A surface that mixes acidic side chains with hydrophobic groups and exposed backbone poses a problem of placement. A binder has to offer charge in some places and nonpolar surface in others, and any polar group it takes out of water needs a new partner. The site considered here, on a DUF2383 domain-containing protein from the Bacteroidota/Chlorobiota group, presented such a mixture across its helices and an adjoining loop.

Target sequence: METNKTIDALNNLVEINNDRVEGYETALKETDAADLKTLFKNLIGTSQNNLNALSEEVLRLGGEPTASTRITGKFFRAWMDVKAALTGNDRHQILASCEFGEDKALEAYEEALKDSSKFSPEQVTMIREQQTRLRADHDRVRSLRDAAA

The starting design was a 65-residue minibinder that met the target with two helices: DPTMSERYLGGFERAKKKDKELEEKLKKAKSFLSRFEIERELRRHRRHKENFLIKYKKYYKKEQQ

Structure prediction before any mutation:
Amino acid sequence: METNKTIDALNNLVEINNDRVEGYETALKETDAADLKTLFKNLIGTSQNNLNALSEEVLRLGGEPTASTRITGKFFRAWMDVKAALTGNDRHQILASCEFGEDKALEAYEEALKDSSKFSPEQVTMIREQQTRLRADHDRVRSLRDAAA
Amino acid sequence: DPTMSERYLGGFERAKKKDKELEEKLKKAKSFLSRFEIERELRRHRRHKENFLIKYKKYYKKEQQ
């Protein structure tokens, strides 16, 4: 019963990383800028590593790791904004929209950690390590956005 | 008490069923937008399915040692 709450909480993070991979894979195909391609590949890589660890833990608990994304108003809008900015070749707007989406991913990790009683100490450590890497990604996107202003 | 390889194999088998469901949904879809969204879901799902197979093989090999 408590294990089901843990599985659900982990799968929420799985969905967020699925969103990130799909969003940046789309962006990767729609840009010709070599440095944006490198950035997007790195961001995808972070989420692929996160997904590997999260999905394995869900399976270990007897759950089913989800392939779903959750398109919510804020996440969906962030990716539609990135797609629109890529069409206009507006580098600053592309990066600003990516940074907004990165903020939402960080918020989701922080919200999961607010009730850490759902997680073992090892699971908390995993989630915090993932959050740290996502924060580094966010800061890189912000730095590039600011350089493009 | 399933092993990790057994858990991933079960996941792979379930993912194969979902793959067939998505293919049938795509055959029935007529509009550009609905086909586009189903193709996105299918691509994501196939990545998920393939990862399960890779992990199954990795754990199976490890568990035989």
């Amino acid at each position: 019963m408590e294990t089901n709450k843990t599985i659900d909480a982990l799968n929420n993070l799985v969905e967020i990383n699925n969103d990130r991979v799909e969003g940046y894979e789309t962006a990767l195909k729609e840009t010709d800028a070599a440095d944006l391609k490198t950035l997007f590949k790195n961001l995808i890589g972070t989420s692929q590593n996160n997904l590997n660890a999260l999905s394995e833990e869900v399976l270990r608990l007897g759950g089913e790791p989800t392939a779903s994304t959750r398109i919510t108003g804020k996440f969906f809008r962030a990716w539609m904004d990135v797609k629109a900015a890529l069409t206009g070749n507006d580098r600053h707007q592309i990066l600003a929209s990516c940074e907004f989406g990165e903020d939402k991913a960080l918020e989701a990790y922080e919200e999961a950690l607010k009730d850490s009683s759902k997680f073992s100490p090892e699971q908390v450590t995993m989630i915090r390590e993932q959050q740290t890497r996502l924060r580094a990604d966010h800061d890189r996107v912000r730095s590039l956005r600011d350089a493009a202003a | 008490d399933p092993t990790m390889s057994e858990r991933y194999l079960g996941g792979f088998e379930r993912a194969k069923k979902k793959d067939k469901e998505l293919e049938e949904k795509l055959k029935k879809a007529k509009s550009f937008l609905s086909r586009f969204e189903i193709e996105r879901e299918l691509r994501r799902h196939r990545r998920h399915k393939e990862n399960f197979l890779i992990k199954y093989k990795k754990y199976y090999k490890k568990e035989q040692q």

All structures and outcomes described here were predicted by computation, and none was measured. Each variant carried one mutation in the binder and was compared with the parent sequence, meaning the best design up to that point.

## Variant 1: Tyr59Lys

Tyr59Lys, in the binder's second helix, left predicted binding about the same. The tyrosine had rested against target Glu56 and hydrogen-bonded to it, whereas the lysine formed a salt bridge with that residue. One way of engaging the carboxylate apparently served as well as the other, and Tyr59 stayed.

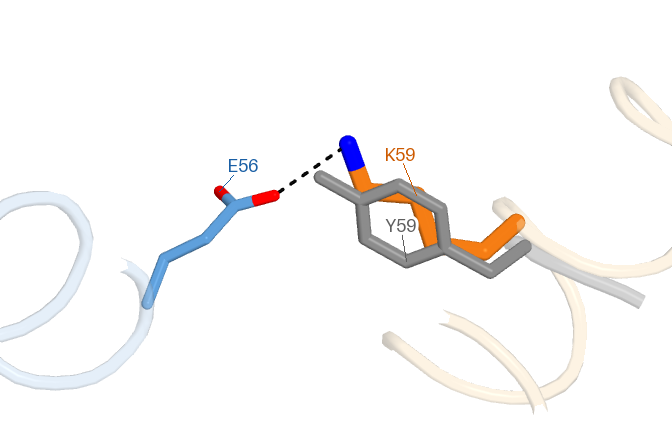
Tyr59Lys beside target Glu56, with the old side chain in gray, the new one in orange and the target in blue. Throughout, dashed lines are the polar contacts of just the one model drawn; a bond that most other predictions lack is treated as absent in the text.

## Variant 2: Arg44Ile

Arg44Ile, also in the second helix, outperformed the parent sequence in silico by a wide margin. The arginine had formed a salt bridge with target Glu22, hydrogen-bonded to the backbone of Ala67 and touched Thr69. Isoleucine instead nestled against target Asn18, Glu22 and Ala67. Nearby, binder Arg40 moved its salt bridge from target Glu22 to Asp19 and gained a hydrogen bond to Thr69, while binder His48 lost contact with target Pro65.

A compact nonpolar side chain probably suited this spot between helix and loop better than a long charged one, since even polar residues offer carbon atoms for packing. This variant became the parent sequence.

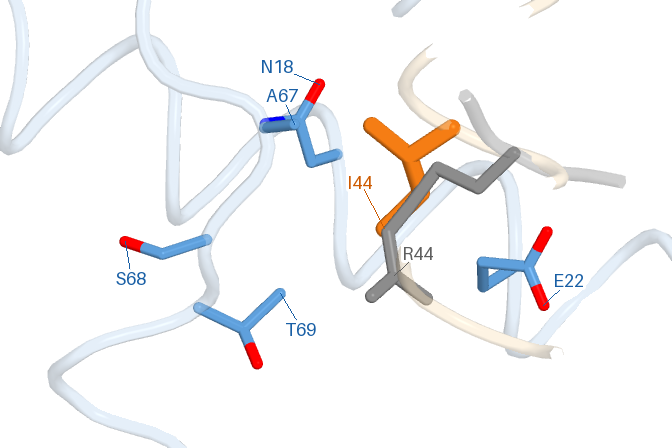
Arg44Ile among target Asn18, Glu22, Ala67, Ser68 and Thr69.

## Variant 3: Arg7Asp

With Arg7Asp, in the first helix, the design was far less likely to bind, by the model. Arg7 had hydrogen-bonded to the backbone of target Leu59 and Arg60 and lain against Arg60. The variant could not be placed reliably on the target, so its contacts were unknown. Aspartate is short and cannot donate hydrogen bonds to backbone carbonyls, which may explain the loss.

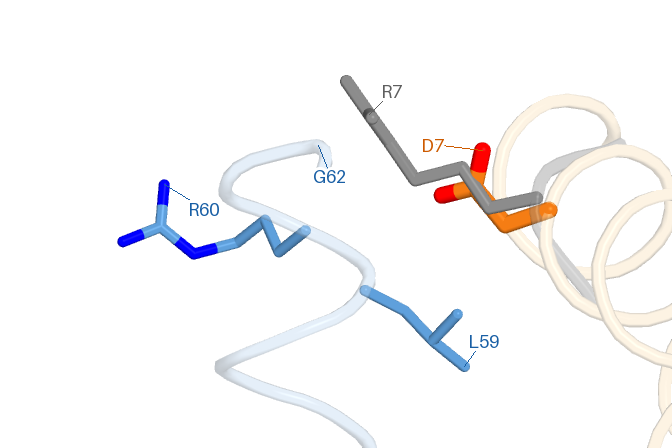
Arg7Asp with target Leu59, Arg60 and Gly62.

## Variant 4: Arg7Gly

Arg7Gly was predicted to impair binding severely. No dependable arrangement of the complex emerged. Glycine has no side chain to replace the arginine's reach toward target Leu59 and Arg60, and its flexibility may also have weakened the binder's helix.

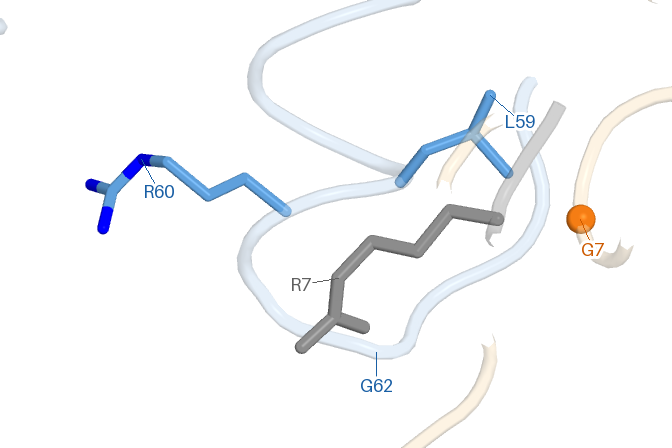
Arg7Gly near target Leu59, Arg60 and Gly62.

## Variant 5: Arg47Tyr

Arg47Tyr, in the second helix, gave a poorer predicted binder. In the parent sequence, the arginine lay against target Val21 and formed a salt bridge with Glu22. Tyrosine gave these up for contact with target Gln48, which seemingly did not repay the loss of a charge pair.

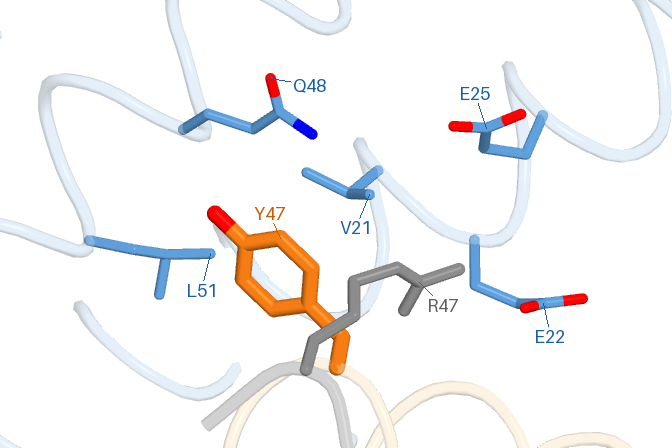
Arg47Tyr with target Val21, Glu22, Glu25, Gln48 and Leu51.

## Variant 6: Arg7Phe

Arg7Phe was computed to be strongly unfavorable. The binder's position on the target became uncertain, leaving no new contacts to interpret. Phenylalanine cannot reproduce the hydrogen bonds to the backbone of target Leu59 and Arg60, and its rigid ring may have fitted too poorly to compensate through packing.

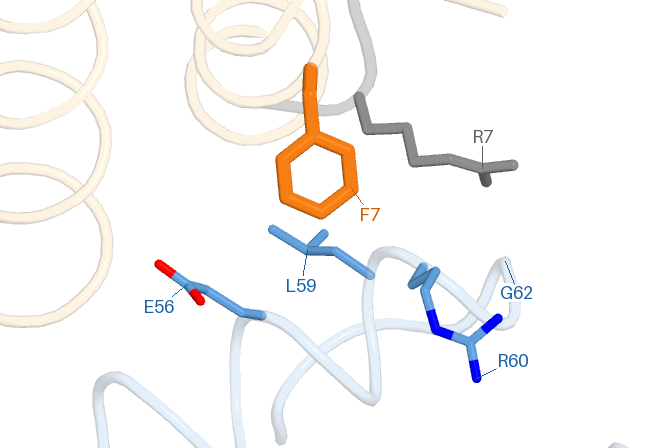
Arg7Phe with target Glu56, Leu59, Arg60 and Gly62.

## Variant 7: Arg47Ala

The Arg47Ala variant greatly underperformed in silico. Alanine kept no lasting contact with the target, so the interactions with target Val21 and Glu22 disappeared, and binder Arg40 also let go of target Thr69. New contacts from binder Leu33 and Phe36 to target Phe76 and Met80, respectively, did not make up the difference. Together with the tyrosine result, this suggested that position 47 benefited from both reach and positive charge.

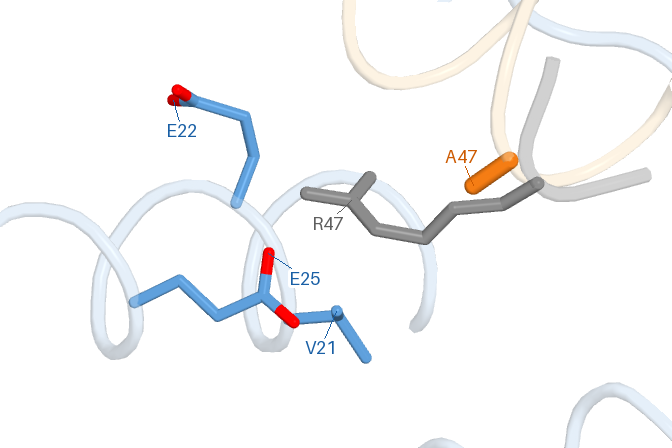
Arg47Ala with target Val21, Glu22 and Glu25.

## Variant 8: Phe52Ile

Phe52Ile, in the second helix, produced a much poorer predicted binder. The phenylalanine had covered target Leu59 and Pro65, and with isoleucine the model found no trustworthy binding geometry. Both residues are hydrophobic, so the ring's length and flat face probably mattered in spanning this patch.

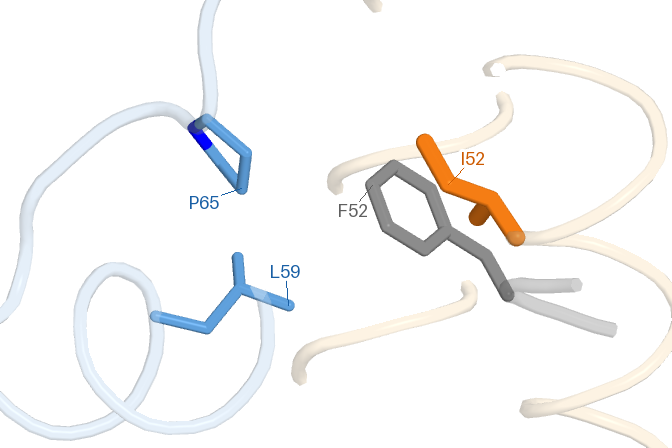
Phe52Ile with target Leu59 and Pro65.

## Variant 9: His45Asn

His45Asn, in the second helix, was predicted to improve binding. Histidine and asparagine alike only grazed target Ala67. Elsewhere, binder Glu41 gained contact with that alanine, while hydrogen bonds from binder Arg40 to target Thr69 and from binder His48 to target Asn18 were lost. These contacts did not clearly explain the gain. Asn45 joined Ile44 in the parent sequence.

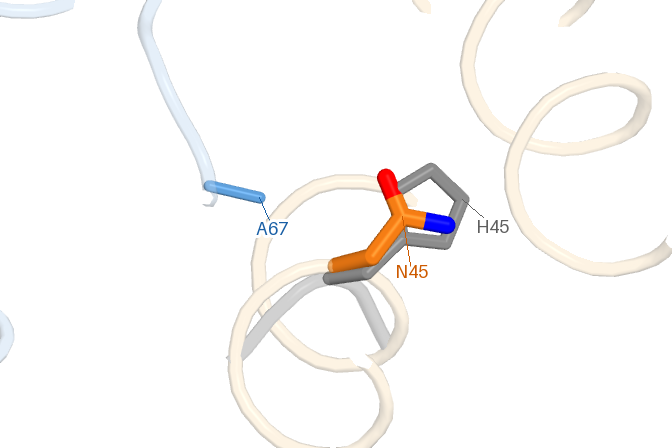
His45Asn beside target Ala67.

## Variant 10: Phe36Ile

Phe36Ile, earlier in the second helix, was computed to be roughly neutral and was not kept. The ring had touched target Phe76, whereas isoleucine found no consistent partner. This aromatic contact therefore seemed to contribute little, in contrast to that of binder Phe52.

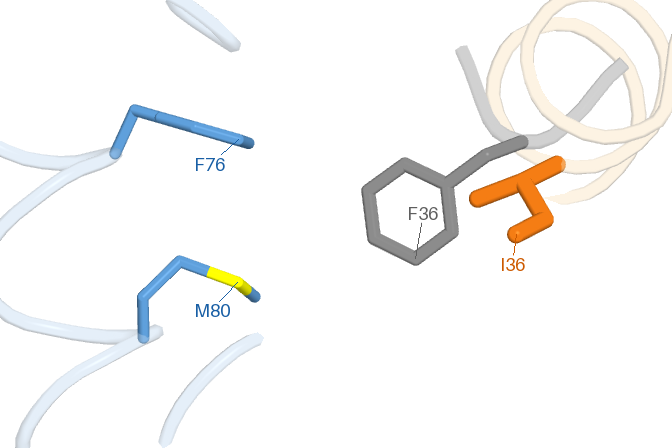
Phe36Ile with target Phe76 and Met80.

## Variant 11: Arg43Lys

Arg43Lys, in the second helix, performed on a par with the parent sequence in silico. Lysine preserved the packing and salt bridge with target Glu22. It added a salt bridge to target Glu25 but also approached the like charge of target Lys29, and these effects may have cancelled. Arg43 was retained.

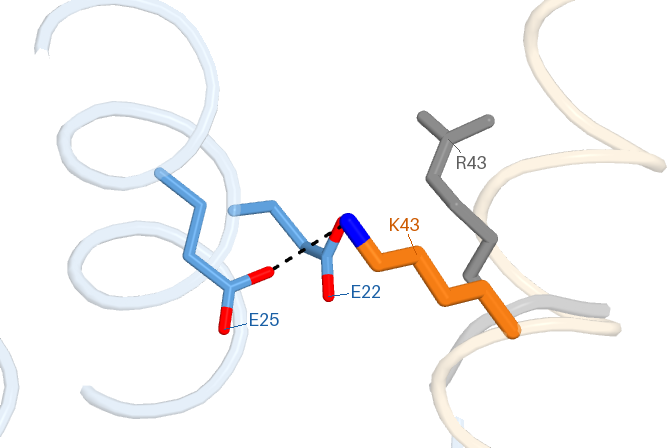
Arg43Lys with target Glu22 and Glu25.

## Variant 12: Ile44Gln

Ile44Gln made the design less likely to bind, by the model. Isoleucine had fitted against target Asn18, Glu22, Ala67 and Thr69. Glutamine engaged only Asn18, touching it and hydrogen-bonding to its backbone. As with arginine at this position, a polar interaction appeared to be worth less than nonpolar packing across helix and loop, and Ile44 stayed.

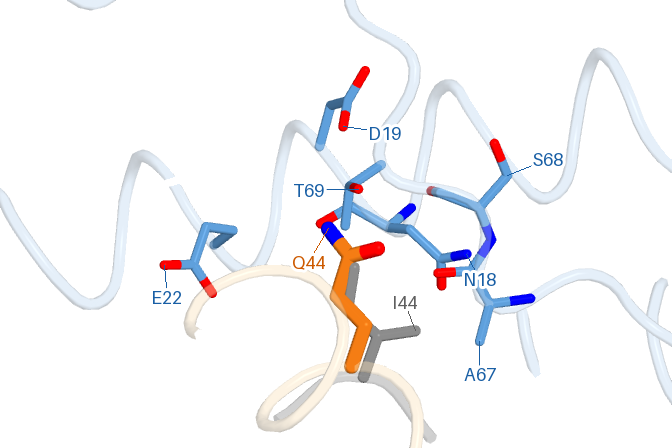
Ile44Gln among target Asn18, Asp19, Glu22, Ala67, Ser68 and Thr69.

## Variant 13: His48Phe

His48Phe, in the second helix, yielded a better predicted binder. The histidine had hydrogen-bonded to the backbone of target Thr66 and leaned on Ala67. Phenylalanine lost the hydrogen bond but spread over target Val14, Pro65 and Ala67. These side chains are all nonpolar, and covering them with a ring that sheds water easily was the likely benefit. The mutation was carried forward with Ile44 and Asn45.

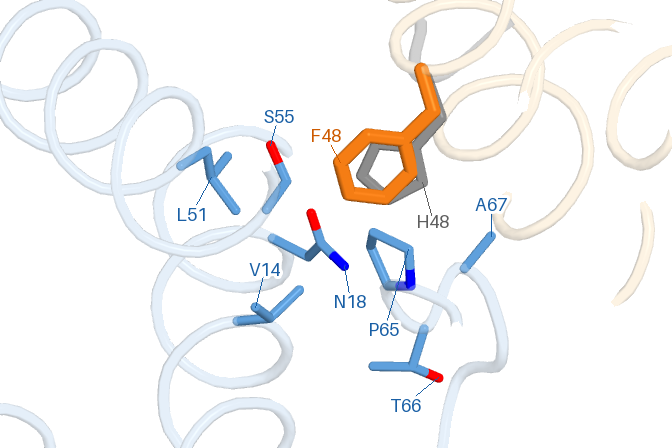
His48Phe with nearby target residues, including Val14, Pro65, Thr66 and Ala67.

## Variant 14: Arg35Lys

Predicted binding was essentially unchanged by Arg35Lys, in the second helix. Neither side chain engaged the target persistently, so an exchange that preserved the charge had little to disturb. The parent sequence kept Arg35.

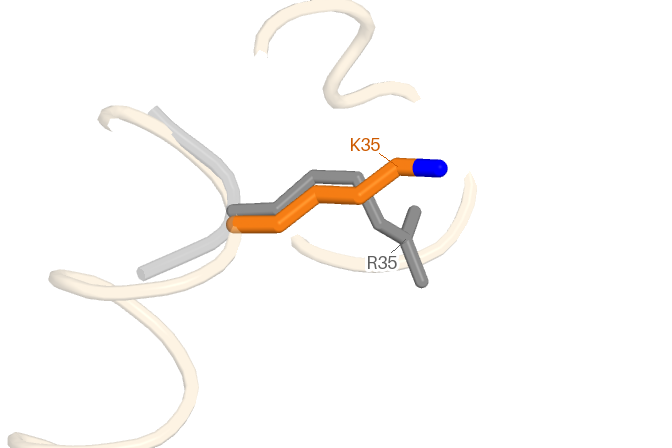
Arg35Lys, with no target residue close enough to be drawn.

## Variant 15: Glu37Asn

Glu37Asn, in the same helix, was about as likely to bind as the parent sequence, by the model. Glutamate had only brushed target Ile71, and asparagine made no sustained contact. The position appeared peripheral, and the mutation was set aside.

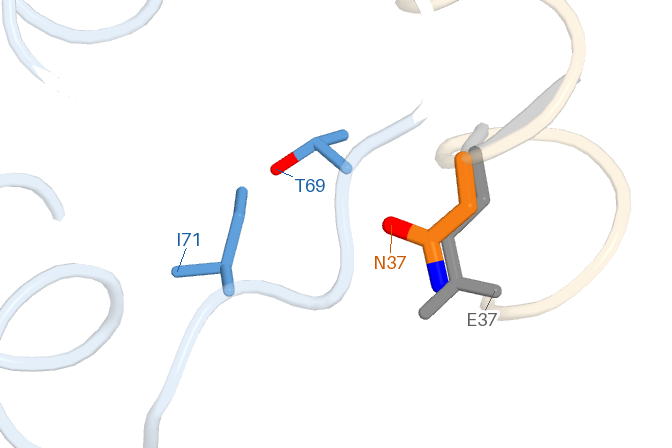
Glu37Asn with target Thr69 and Ile71.

## Variant 16: Arg7Leu

Arg7Leu roughly matched the parent sequence in silico and was not adopted. Leucine lost the backbone hydrogen bonds to target Leu59 and Arg60 but settled against both residues. Binder Phe48 and Phe52 gained contact with target Ser55, while binder Lys55 and Tyr59 parted from target Glu56.

The arginine's hydrogen bonds thus seemed replaceable by well-fitting aliphatic packing, which aspartate, glycine and phenylalanine may have been unable to supply. Those residues were tried before His45Asn and His48Phe, however, so the later parent sequence may also have been more tolerant.

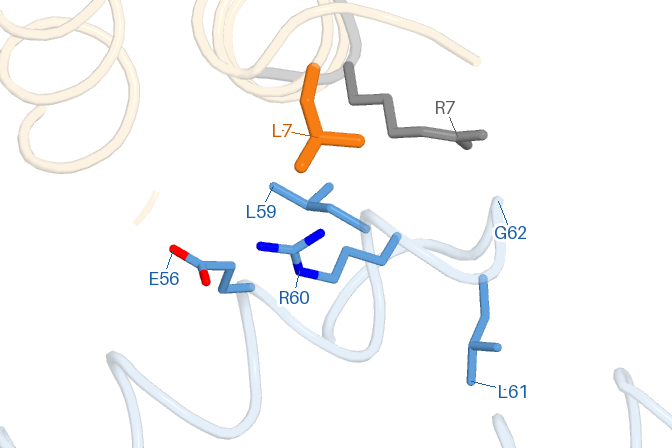
Arg7Leu with target Glu56, Leu59, Arg60, Leu61 and Gly62.

## Variant 17: Arg43Phe

Arg43Phe was computed to be unfavorable. The ring lay against target Glu22 and Glu25 but could not replace the arginine's salt bridge to Glu22, and binder Arg47 lost its own bridge to that residue. Since lysine had been tolerated, positive charge was probably what this acidic patch rewarded.

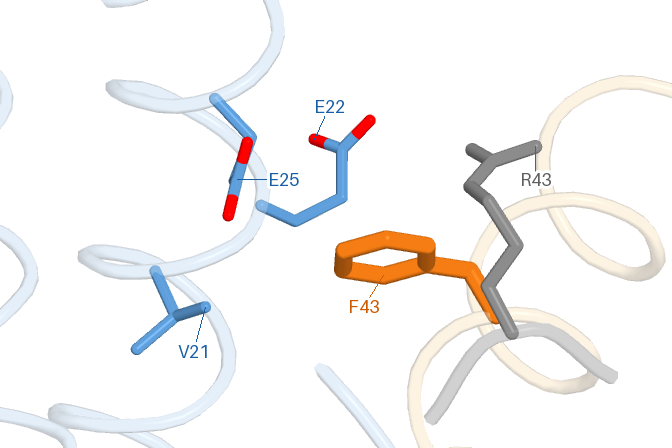
Arg43Phe with target Val21, Glu22 and Glu25.

## Variant 18: Tyr59Lys

Tyr59Lys, now made in the parent sequence bearing Ile44, Asn45 and Phe48, had no clear effect on predicted binding. A salt bridge to target Glu56 replaced the tyrosine's hydrogen bond and packing, while binder Lys55 lost its bridge to the same glutamate. One lysine may simply have stood in for the other. Tyr59 remained.

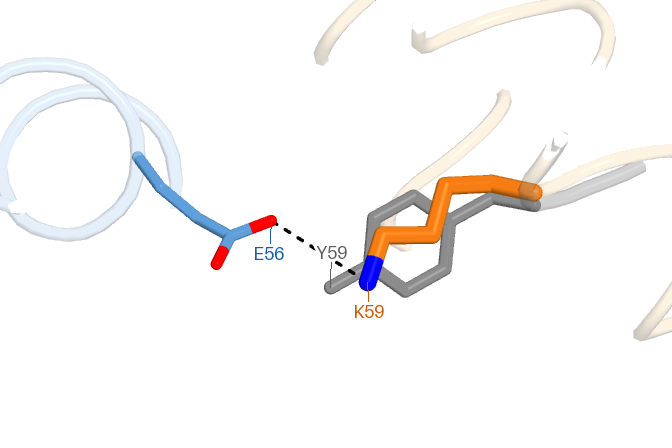
Tyr59Lys beside target Glu56.

## Variant 19: Phe36Tyr

Phe36Tyr gave a comparable predicted binder and was not carried forward. Tyrosine met target Phe76 as phenylalanine had, and its hydroxyl brought no evident benefit.

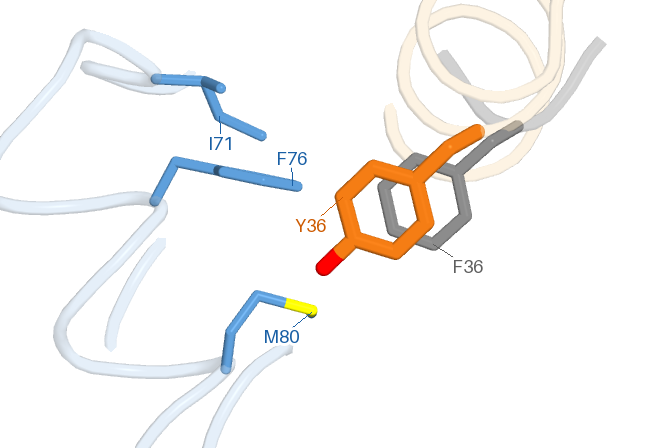
Phe36Tyr with target Ile71, Phe76 and Met80.

## The resulting design and the target's preferences

The best design overall combined Arg44Ile, His45Asn and His48Phe. It far outperformed the starting design in silico, and its interface was predicted with confidence.

Final sequence: DPTMSERYLGGFERAKKKDKELEEKLKKAKSFLSRFEIERELRINRRFKENFLIKYKKYYKKEQQ

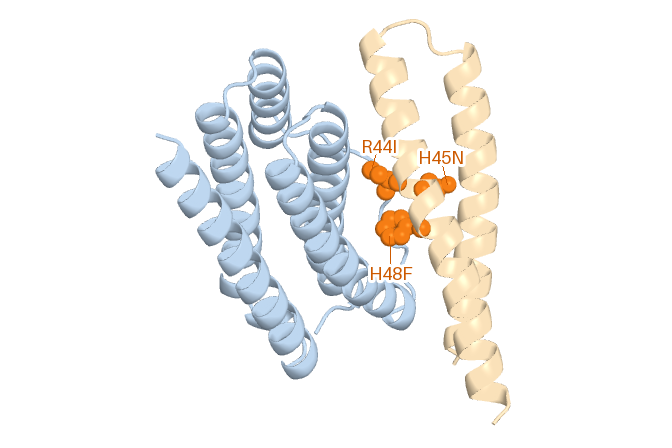
The whole final complex, with the target in pale blue, the binder in pale orange and the side chains that differ from the start as orange spheres.

The predictions favored a nonpolar stripe along the binder's second helix. It consisted of isoleucine at position 44 against target Asn18, Glu22 and Ala67, phenylalanine at 48 over target Val14, Pro65 and Ala67, and phenylalanine at 52 across target Leu59 and Pro65. Asparagine was preferred to histidine at binder position 45, for reasons that remained unclear.

Beside that stripe, the predictions favored positive charge facing target Glu22, with arginine at binder position 47 and either arginine or lysine at 43. Binder Arg40 and Arg14 paired with target Asp19 and Glu64, respectively, although neither was varied. On the first helix, position 7 did best with a side chain that fitted against target Leu59 and Arg60: arginine or, at least in the later parent sequence, leucine. Binder positions 35, 36, 37 and 59 tolerated the substitutions tried.

By the model, the choices to avoid in the binder were arginine or glutamine at 44, a return to histidine at 48, isoleucine in place of the ring at 52, loss of the positive charge at 43 or 47, and aspartate, glycine or phenylalanine at 7.